Designing a minibinder for an archaeal nitroreductase domain protein

The target is a nitroreductase domain-containing protein from Archaea, and the starting design is a helical minibinder of 89 residues.

Target sequence: MKSKGEGMSKVQTNLTSRRTVYKFKEQNIPDEIIAEALEAASNAPCHKHTHPWRFYSIGNNTRKSLIPSISRLARIKSEKKKSNNVDADIQRAVSKIISAPVLFAITSKKSPDDDFREKEDYAASVCALHNMVLSFWDNGIGSLWSTGSITRDHETYRILGINPDEQEIIGFVRAGYPLSVPSVKKPSFQEVTSYLE

Starting design: SYEELEMAFENLEHAANVVIESLDNGDTGALEKQIEDLVENYAEFMKQFKKASGADQAEFSAKNDALLKELFDAMSPELKEEIKRRLAQ

This is the structural model for those sequences.
Amino acid sequence: MKSKGEGMSKVQTNLTSRRTVYKFKEQNIPDEIIAEALEAASNAPCHKHTHPWRFYSIGNNTRKSLIPSISRLARIKSEKKKSNNVDADIQRAVSKIISAPVLFAITSKKSPDDDFREKEDYAASVCALHNMVLSFWDNGIGSLWSTGSITRDHETYRILGINPDEQEIIGFVRAGYPLSVPSVKKPSFQEVTSYLE
Amino acid sequence: SYEELEMAFENLEHAANVVIESLDNGDTGALEKQIEDLVENYAEFMKQFKKASGADQAEFSAKNDALLKELFDAMSPELKEEIKRRLAQ
Repeated sequence: MKSKGEGMSKVQTNLTSRRTVYKFKEQNIPDEIIAEALEAASNAPCHKHTHPWRFYSIGNNTRKSLIPSISRLARIKSEKKKSNNVDADIQRAVSKIISAPVLFAITSKKSPDDDFREKEDYAASVCALHNMVLSFWDNGIGSLWSTGSITRDHETYRILGINPDEQEIIGFVRAGYPLSVPSVKKPSFQEVTSYLE
Repeated sequence: SYEELEMAFENLEHAANVVIESLDNGDTGALEKQIEDLVENYAEFMKQFKKASGADQAEFSAKNDALLKELFDAMSPELKEEIKRRLAQ
């Protein structure tokens, strides 16, 4: 006999405990844990077995190449919002990319003549991305999926060697051991469930 | 307890980071709700802070000051003043 909360499966615990993490320790993530997360991502469900996702591990030299674009985009946004401290905004944006223990870009295949296929492939690629996040979480590693302007910028595609006619960057995943893990109150599933008779 | 104060600060820190991320990305669609969450978590932090020992207050005052500086650096002067007002409630 199980009490509520005791004996919850590892899968259920992982799914319900996962939190977005914004700040990471400097500690490196072991390569075998990264490979495990990529394996999990590669096993996402995919209608028609097209496997439309690609994963780009972004190493230090490539991150350095992104700095001019990161800085330009951050300055534009900082000036637009009339920030109290433009230099702080720029340094924060650069630090997010440079200091992340692990950084991935995830893409999905485009189908310009088949909107339905593209939508299904996008959904499959999001499943792959989320499997990566859950695999990391299972190993005590937090993640953040970001879709900011750097992920859509033309220079990002050029620097990563991604053809924007063939692939869409669906986001970056930053990952690392958390500095802290928040307790976040989420809406009850009852608030978002309709039971139709 | 120290653990309750620490948890309240961690929740405040998370709420602040959510706001900073939205401001940095120019994604303001959920900003009002995110600010509401920030204000709520600040109120809970202050409740725990007021109960804490003098030593714990000194520690978390320094942490709070650093967090608020980071938060306010990301804002316009107008938003900063509005948030300061709401946090003072």

The binder's first helix lies across the target's Y22 and its S180 to V184 loop, presenting acidic side chains to a basic patch around target K96. The end of helix 3 and the start of helix 4 meet another target loop, K82 to N85, largely through backbone hydrogen bonds. Structures and outcomes here all come from computational prediction, and none is measured. Each round modifies the best design so far, called the parent.

1. D73T, in helix 3, leaves predicted affinity about level. The aspartate rests against target N85 and A88 and hydrogen-bonds to S83 through its backbone, while threonine only grazes them. This side chain seems dispensable, but the replacement is not kept.

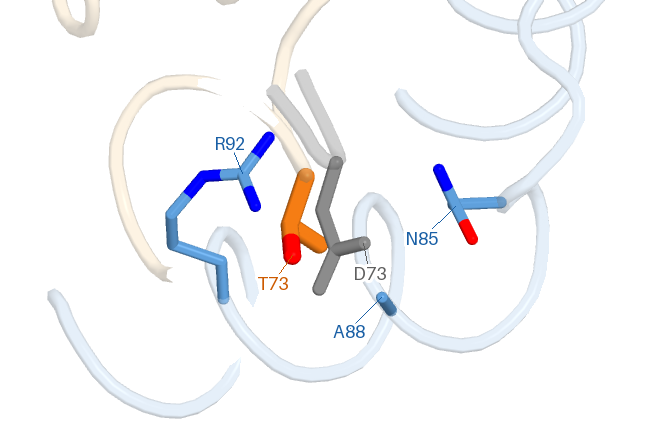
D73T near target N85, A88 and R92, with the old side chain in gray, the new one in orange and target residues in blue. Dashes in these pictures mark polar contacts in a single prediction; only those that persist from model to model count as bonds in the text.

2. With E13K and E21A, both in helix 1, predicted affinity falls sharply. E13 hardly reaches the target, but E21 lies against target Y22 and forms salt bridges with K96 and R174. The variant cannot be placed reliably. Losing those bridges is a plausible cause, though the replacements are not tested separately.

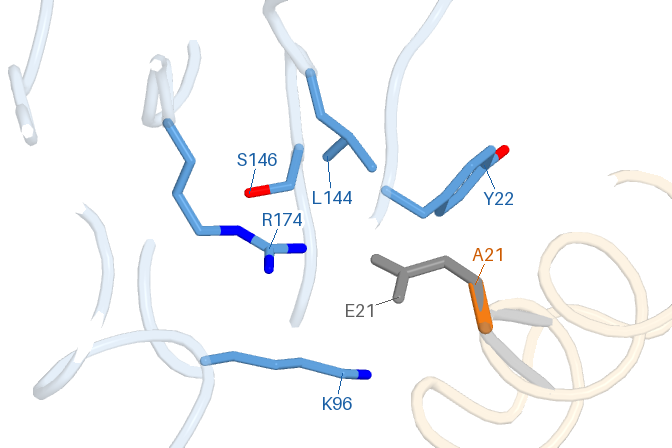
E21A overlaid on the parent's pose, near target Y22, K96 and R174.

3. Pairing H14V with E70Y sends predicted affinity far down. In the parent, H14 on helix 1 nestles among target Y22, P182 and V184, and E70 on helix 3 pairs with target K23. No dependable binding arrangement emerges, and either the lost ring or the lost charge could be responsible.

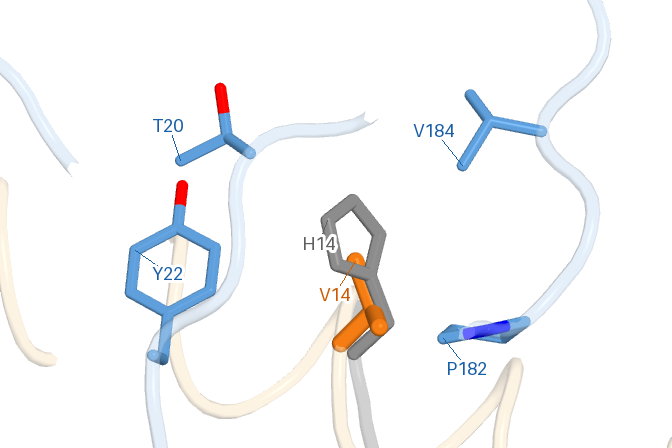
H14V among target T20, Y22, P182 and V184.

4. I20Y arrives with D73T, and predicted affinity drops steeply. The parent's I20, in helix 1, leans on target R92, while the variant's placement is uncertain. Since D73T alone is neutral, suspicion falls on the tyrosine, which may be too bulky here.

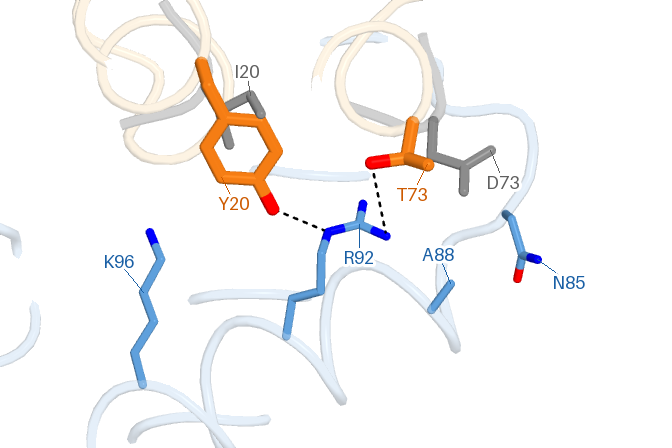
I20Y and D73T with target N85, A88, R92 and K96.

5. E21G and D24I together cause a large fall in predicted affinity. They strip helix 1 of acids that pair with target K81, R92, K96 and R174, and the model finds no convincing complex. Charge matching probably matters, although glycine may also loosen the helix.

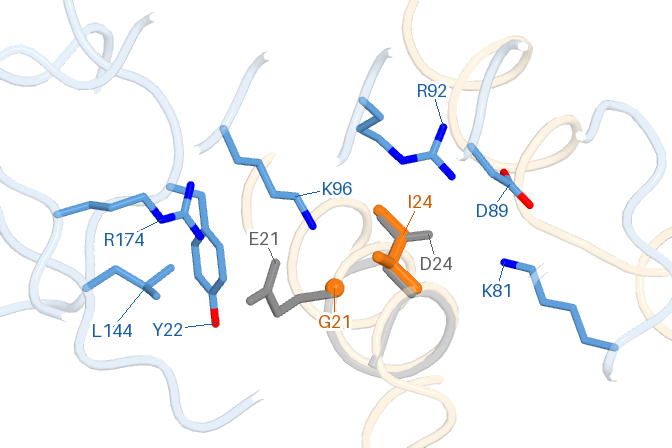
E21G and D24I overlaid on the parent's pose, near target Y22, K81, R92, K96 and R174.

6. N25T makes little difference to predicted affinity. At the end of helix 1, asparagine brushes target K77 and G148, and threonine brushes only K77. Binder F72 and P77 lose their contacts with target N84 at no evident cost. The starting design remains the parent.

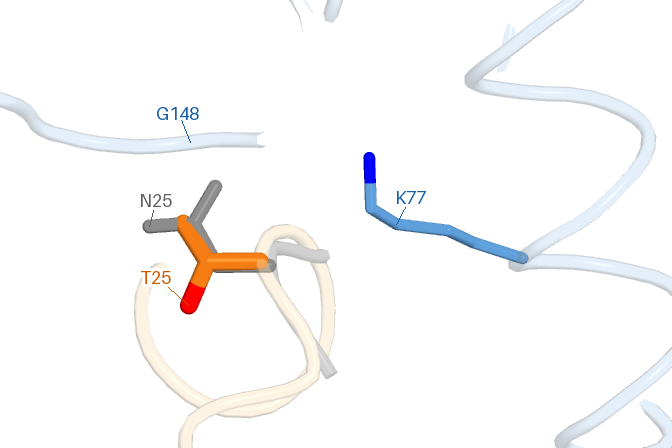
N25T beside target K77 and G148.

7. With E10I and E21D in helix 1, predicted affinity rises sharply. I10 keeps the glutamate's contact with target S180 and adds P182, whose nonpolar ring suits isoleucine. The shorter D21 still meets target Y22 and pairs with K96, but gives up R174. Binder D73 also gains a backbone hydrogen bond with target N85. The credit cannot be divided between the replacements, and both enter the new parent.

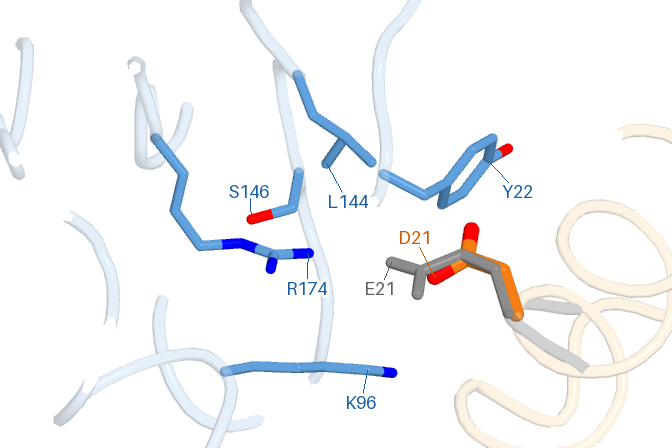
E21D with target Y22, K96 and R174.

8. N17Y plus N25D holds predicted affinity steady. Midway along helix 1, tyrosine keeps the asparagine's contact with target Y22 and adds K23, while binder H14 picks up target T20. D25 stays as peripheral as N25. The extra contact brings no clear benefit, so the parent stands.

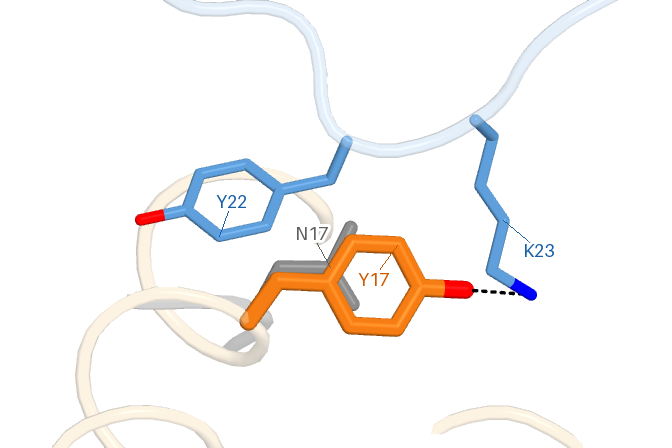
N17Y next to target Y22 and K23.

9. After V18Q and G26D, predicted affinity is essentially unchanged. Glutamine sits against target Y22 as valine does. In the loop after helix 1, D26 reaches target K77 and forms a salt bridge with target K80, where glycine has no lasting contact. Such a bridge may be too exposed to add much. Neither replacement is kept.

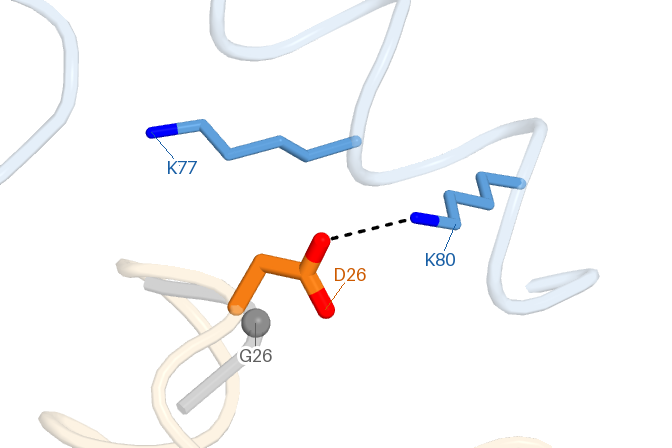
G26D with target K77 and K80.

10. V18I also leaves predicted affinity where it is. Isoleucine meets the same target Y22 and finds no new partner, suggesting that this helix 1 position tolerates modest changes in size. The parent keeps valine.

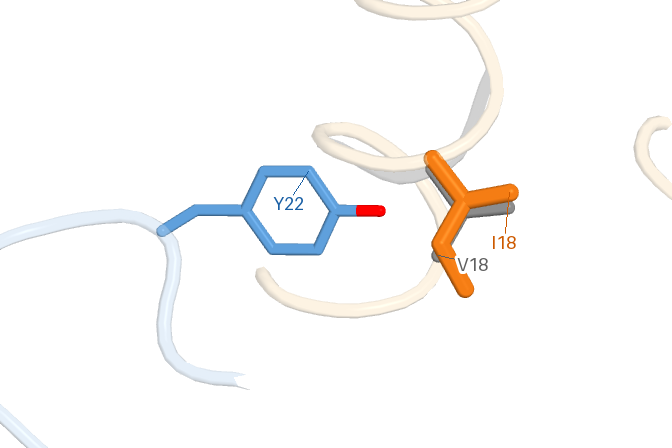
V18I beside target Y22.

11. L23K lowers predicted affinity. The helix 1 leucine only skims target K81, and lysine instead skims T147 and G148. Binder N17, V18 and D21 all lose target Y22, while E13 gains a salt bridge to target K23 and N17 a hydrogen bond to target R92. The helix appears to shift, perhaps because leucine supports the binder's own packing.

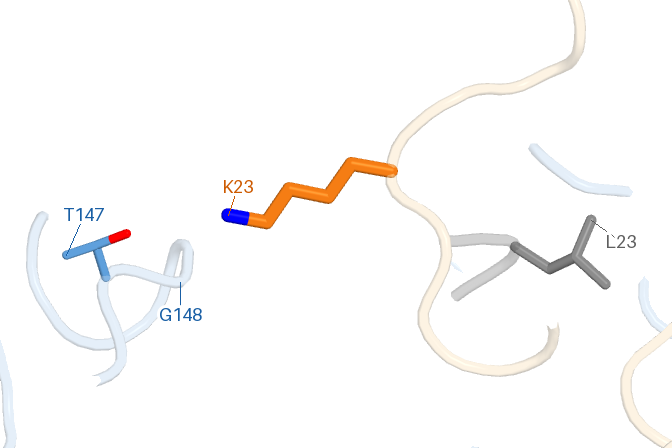
L23K near target T147 and G148, with the parent overlaid on the variant's pose.

12. With I20R, predicted affinity falls. Arginine lies against target R92 just as isoleucine does, but brings a positive charge close to both R92 and K23. Repulsion is a likely cause, and together with round 4 this suggests a preference for a compact nonpolar side chain.

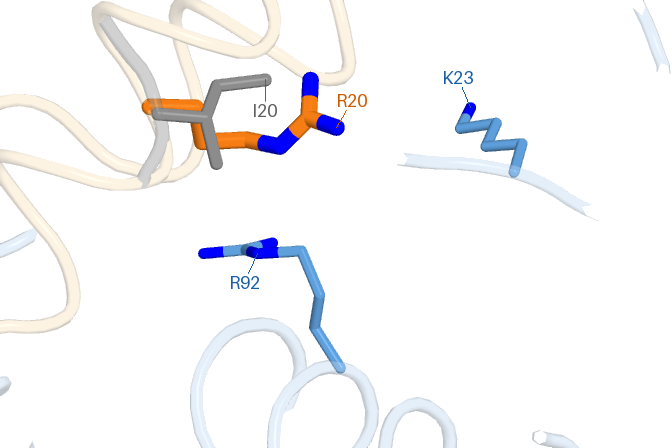
I20R near target K23 and R92.

13. N25W brings a steep fall in predicted affinity. Tryptophan presses against target G148 and I150, where asparagine makes only glancing contact. Since threonine and aspartate are tolerated here, the large ring may crowd the edge of the interface.

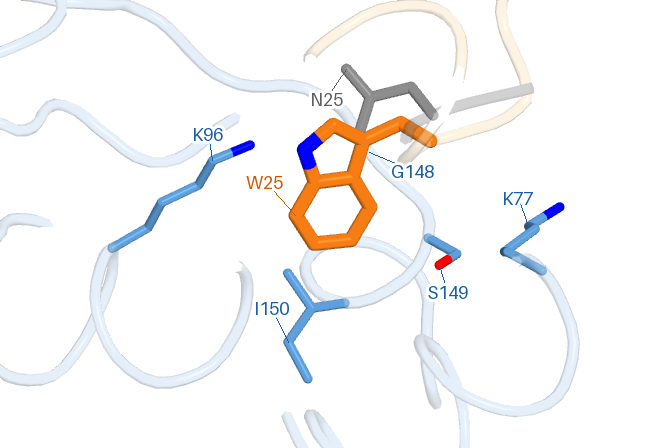
N25W with target K77, G148 and I150.

14. The binder's K80E, in helix 4, raises predicted affinity. Lysine scarcely reaches target N84, whereas glutamate forms a hydrogen bond with it. A carboxylate is a good acceptor for the asparagine's amide, and its charge may also suit this lysine-rich stretch of the target. This variant becomes the parent.

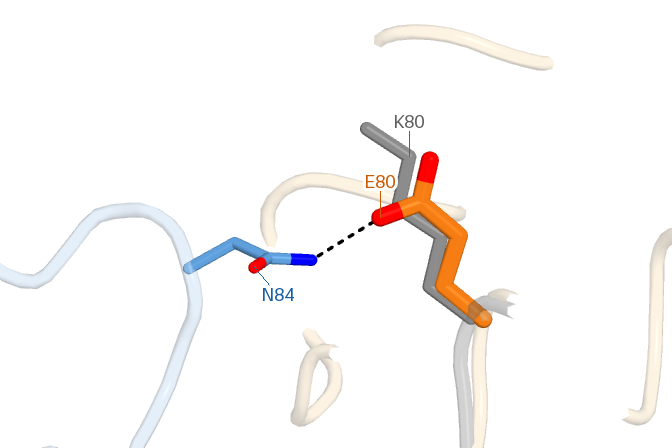
Binder K80E beside target N84.

15. E13P combined with E80K makes predicted affinity plunge. Restoring lysine removes the acid that bonds to target N84, and the variant has no reliable placement. E13 only grazes target S180, but the fall exceeds the previous round's gain, so proline probably adds damage by disrupting helix 1.

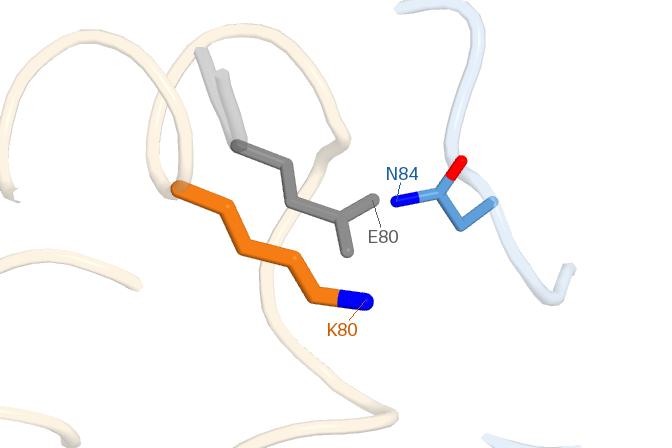
E80K overlaid on the parent's pose, near target N84.

16. With P77T, predicted affinity falls a long way. Proline opens helix 4 and rests on target N84, which threonine hardly reaches. Farther off, binder I20 loses target R92 and D21 loses its bridge to target K96, though E13 gains one to target K23. Proline's rigidity may help position both parts of the binding face.

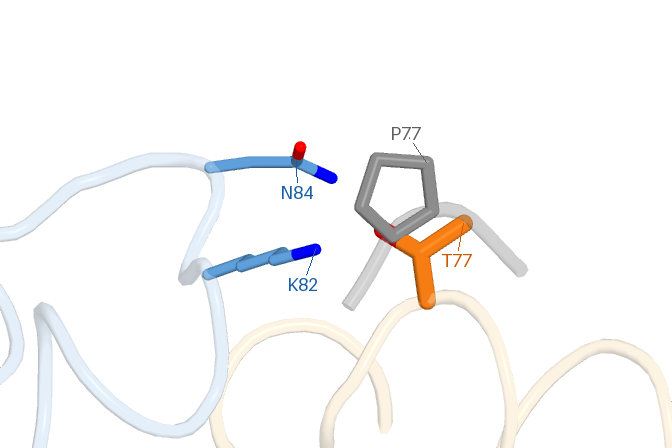
P77T with target K82 and N84.

17. S53P and A74S produce no appreciable change in predicted affinity. Binder position 53 lies in a loop with no lasting target contact either way. In helix 3, S74 keeps alanine's backbone hydrogen bond to target K81, while binder H14 loses touch with target V184. Neither replacement is carried forward.

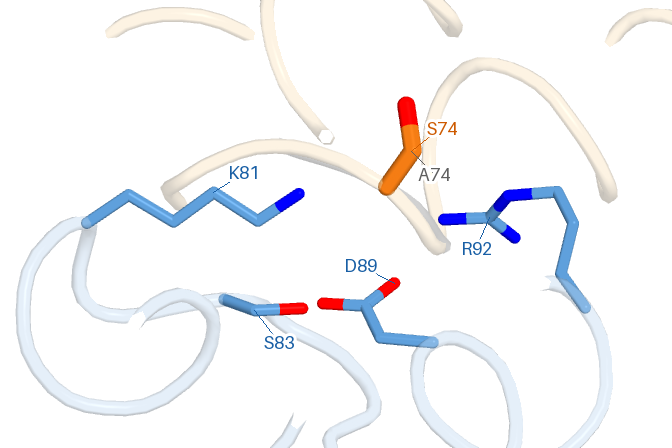
A74S among target K81, S83, D89 and R92.

18. M75Y cuts predicted affinity sharply. In the loop between helices 3 and 4, both residues make the same backbone hydrogen bonds to target N84, so the contacts do not explain the result. Tyrosine may fit poorly within the binder itself.

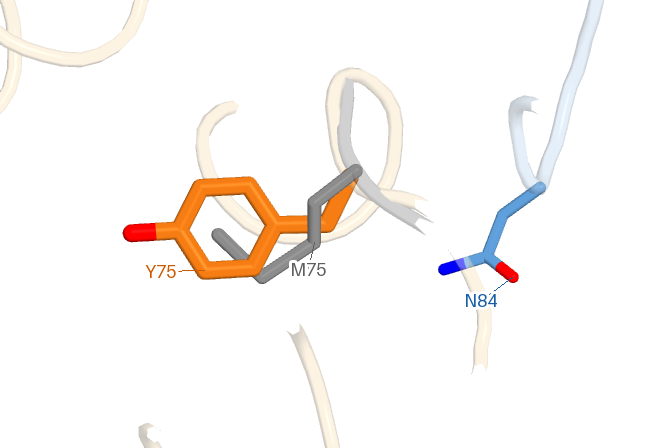
M75Y beside target N84.

The best design overall is the round 14 variant, carrying E10I, E21D and K80E. Its predicted affinity is far above that of the start, and its interface is modelled with confidence.

Final design: SYEELEMAFINLEHAANVVIDSLDNGDTGALEKQIEDLVENYAEFMKQFKKASGADQAEFSAKNDALLKELFDAMSPELEEEIKRRLAQ

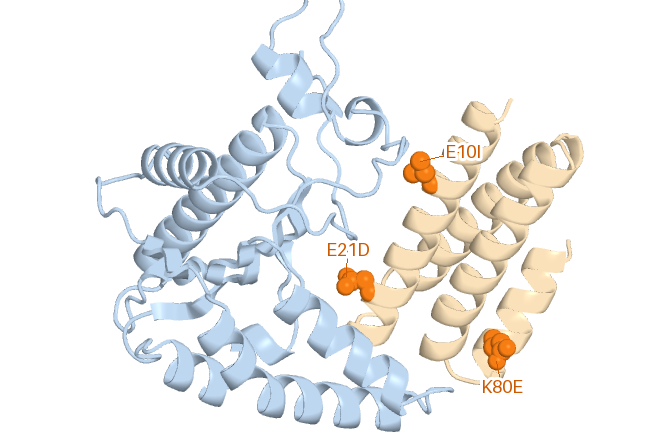
The whole final complex, with the target in pale blue, the binder in pale orange and the side chains of E10I, E21D and K80E as orange spheres.

The predictions favor a binder that holds this target in two places. Along helix 1, they favor nonpolar I10 against target P182 together with the short acid D21 facing target K96, a gain seen only as a pair. Binder H14, N17 and V18 cover target Y22, with some freedom at 17 and 18. Position 20 does best as a compact hydrophobic residue against target R92, and acidic D24 matches target K81, R92 and K96.

The second hold centers on target N84. The binder's backbone from F72 to M75 bonds to this part of the target, and the predictions prefer methionine at 75, proline at 77 and glutamate at 80.

They disfavor positive charge at binder positions 20, 23 and 80, and large aromatic rings at 25, 75 and probably 20. Combinations that remove the acids at 21 and 24, replace H14 and E70, or put proline inside helix 1 also fare poorly. Extra contacts around binder positions 17 and 26 bring no clear predicted gain.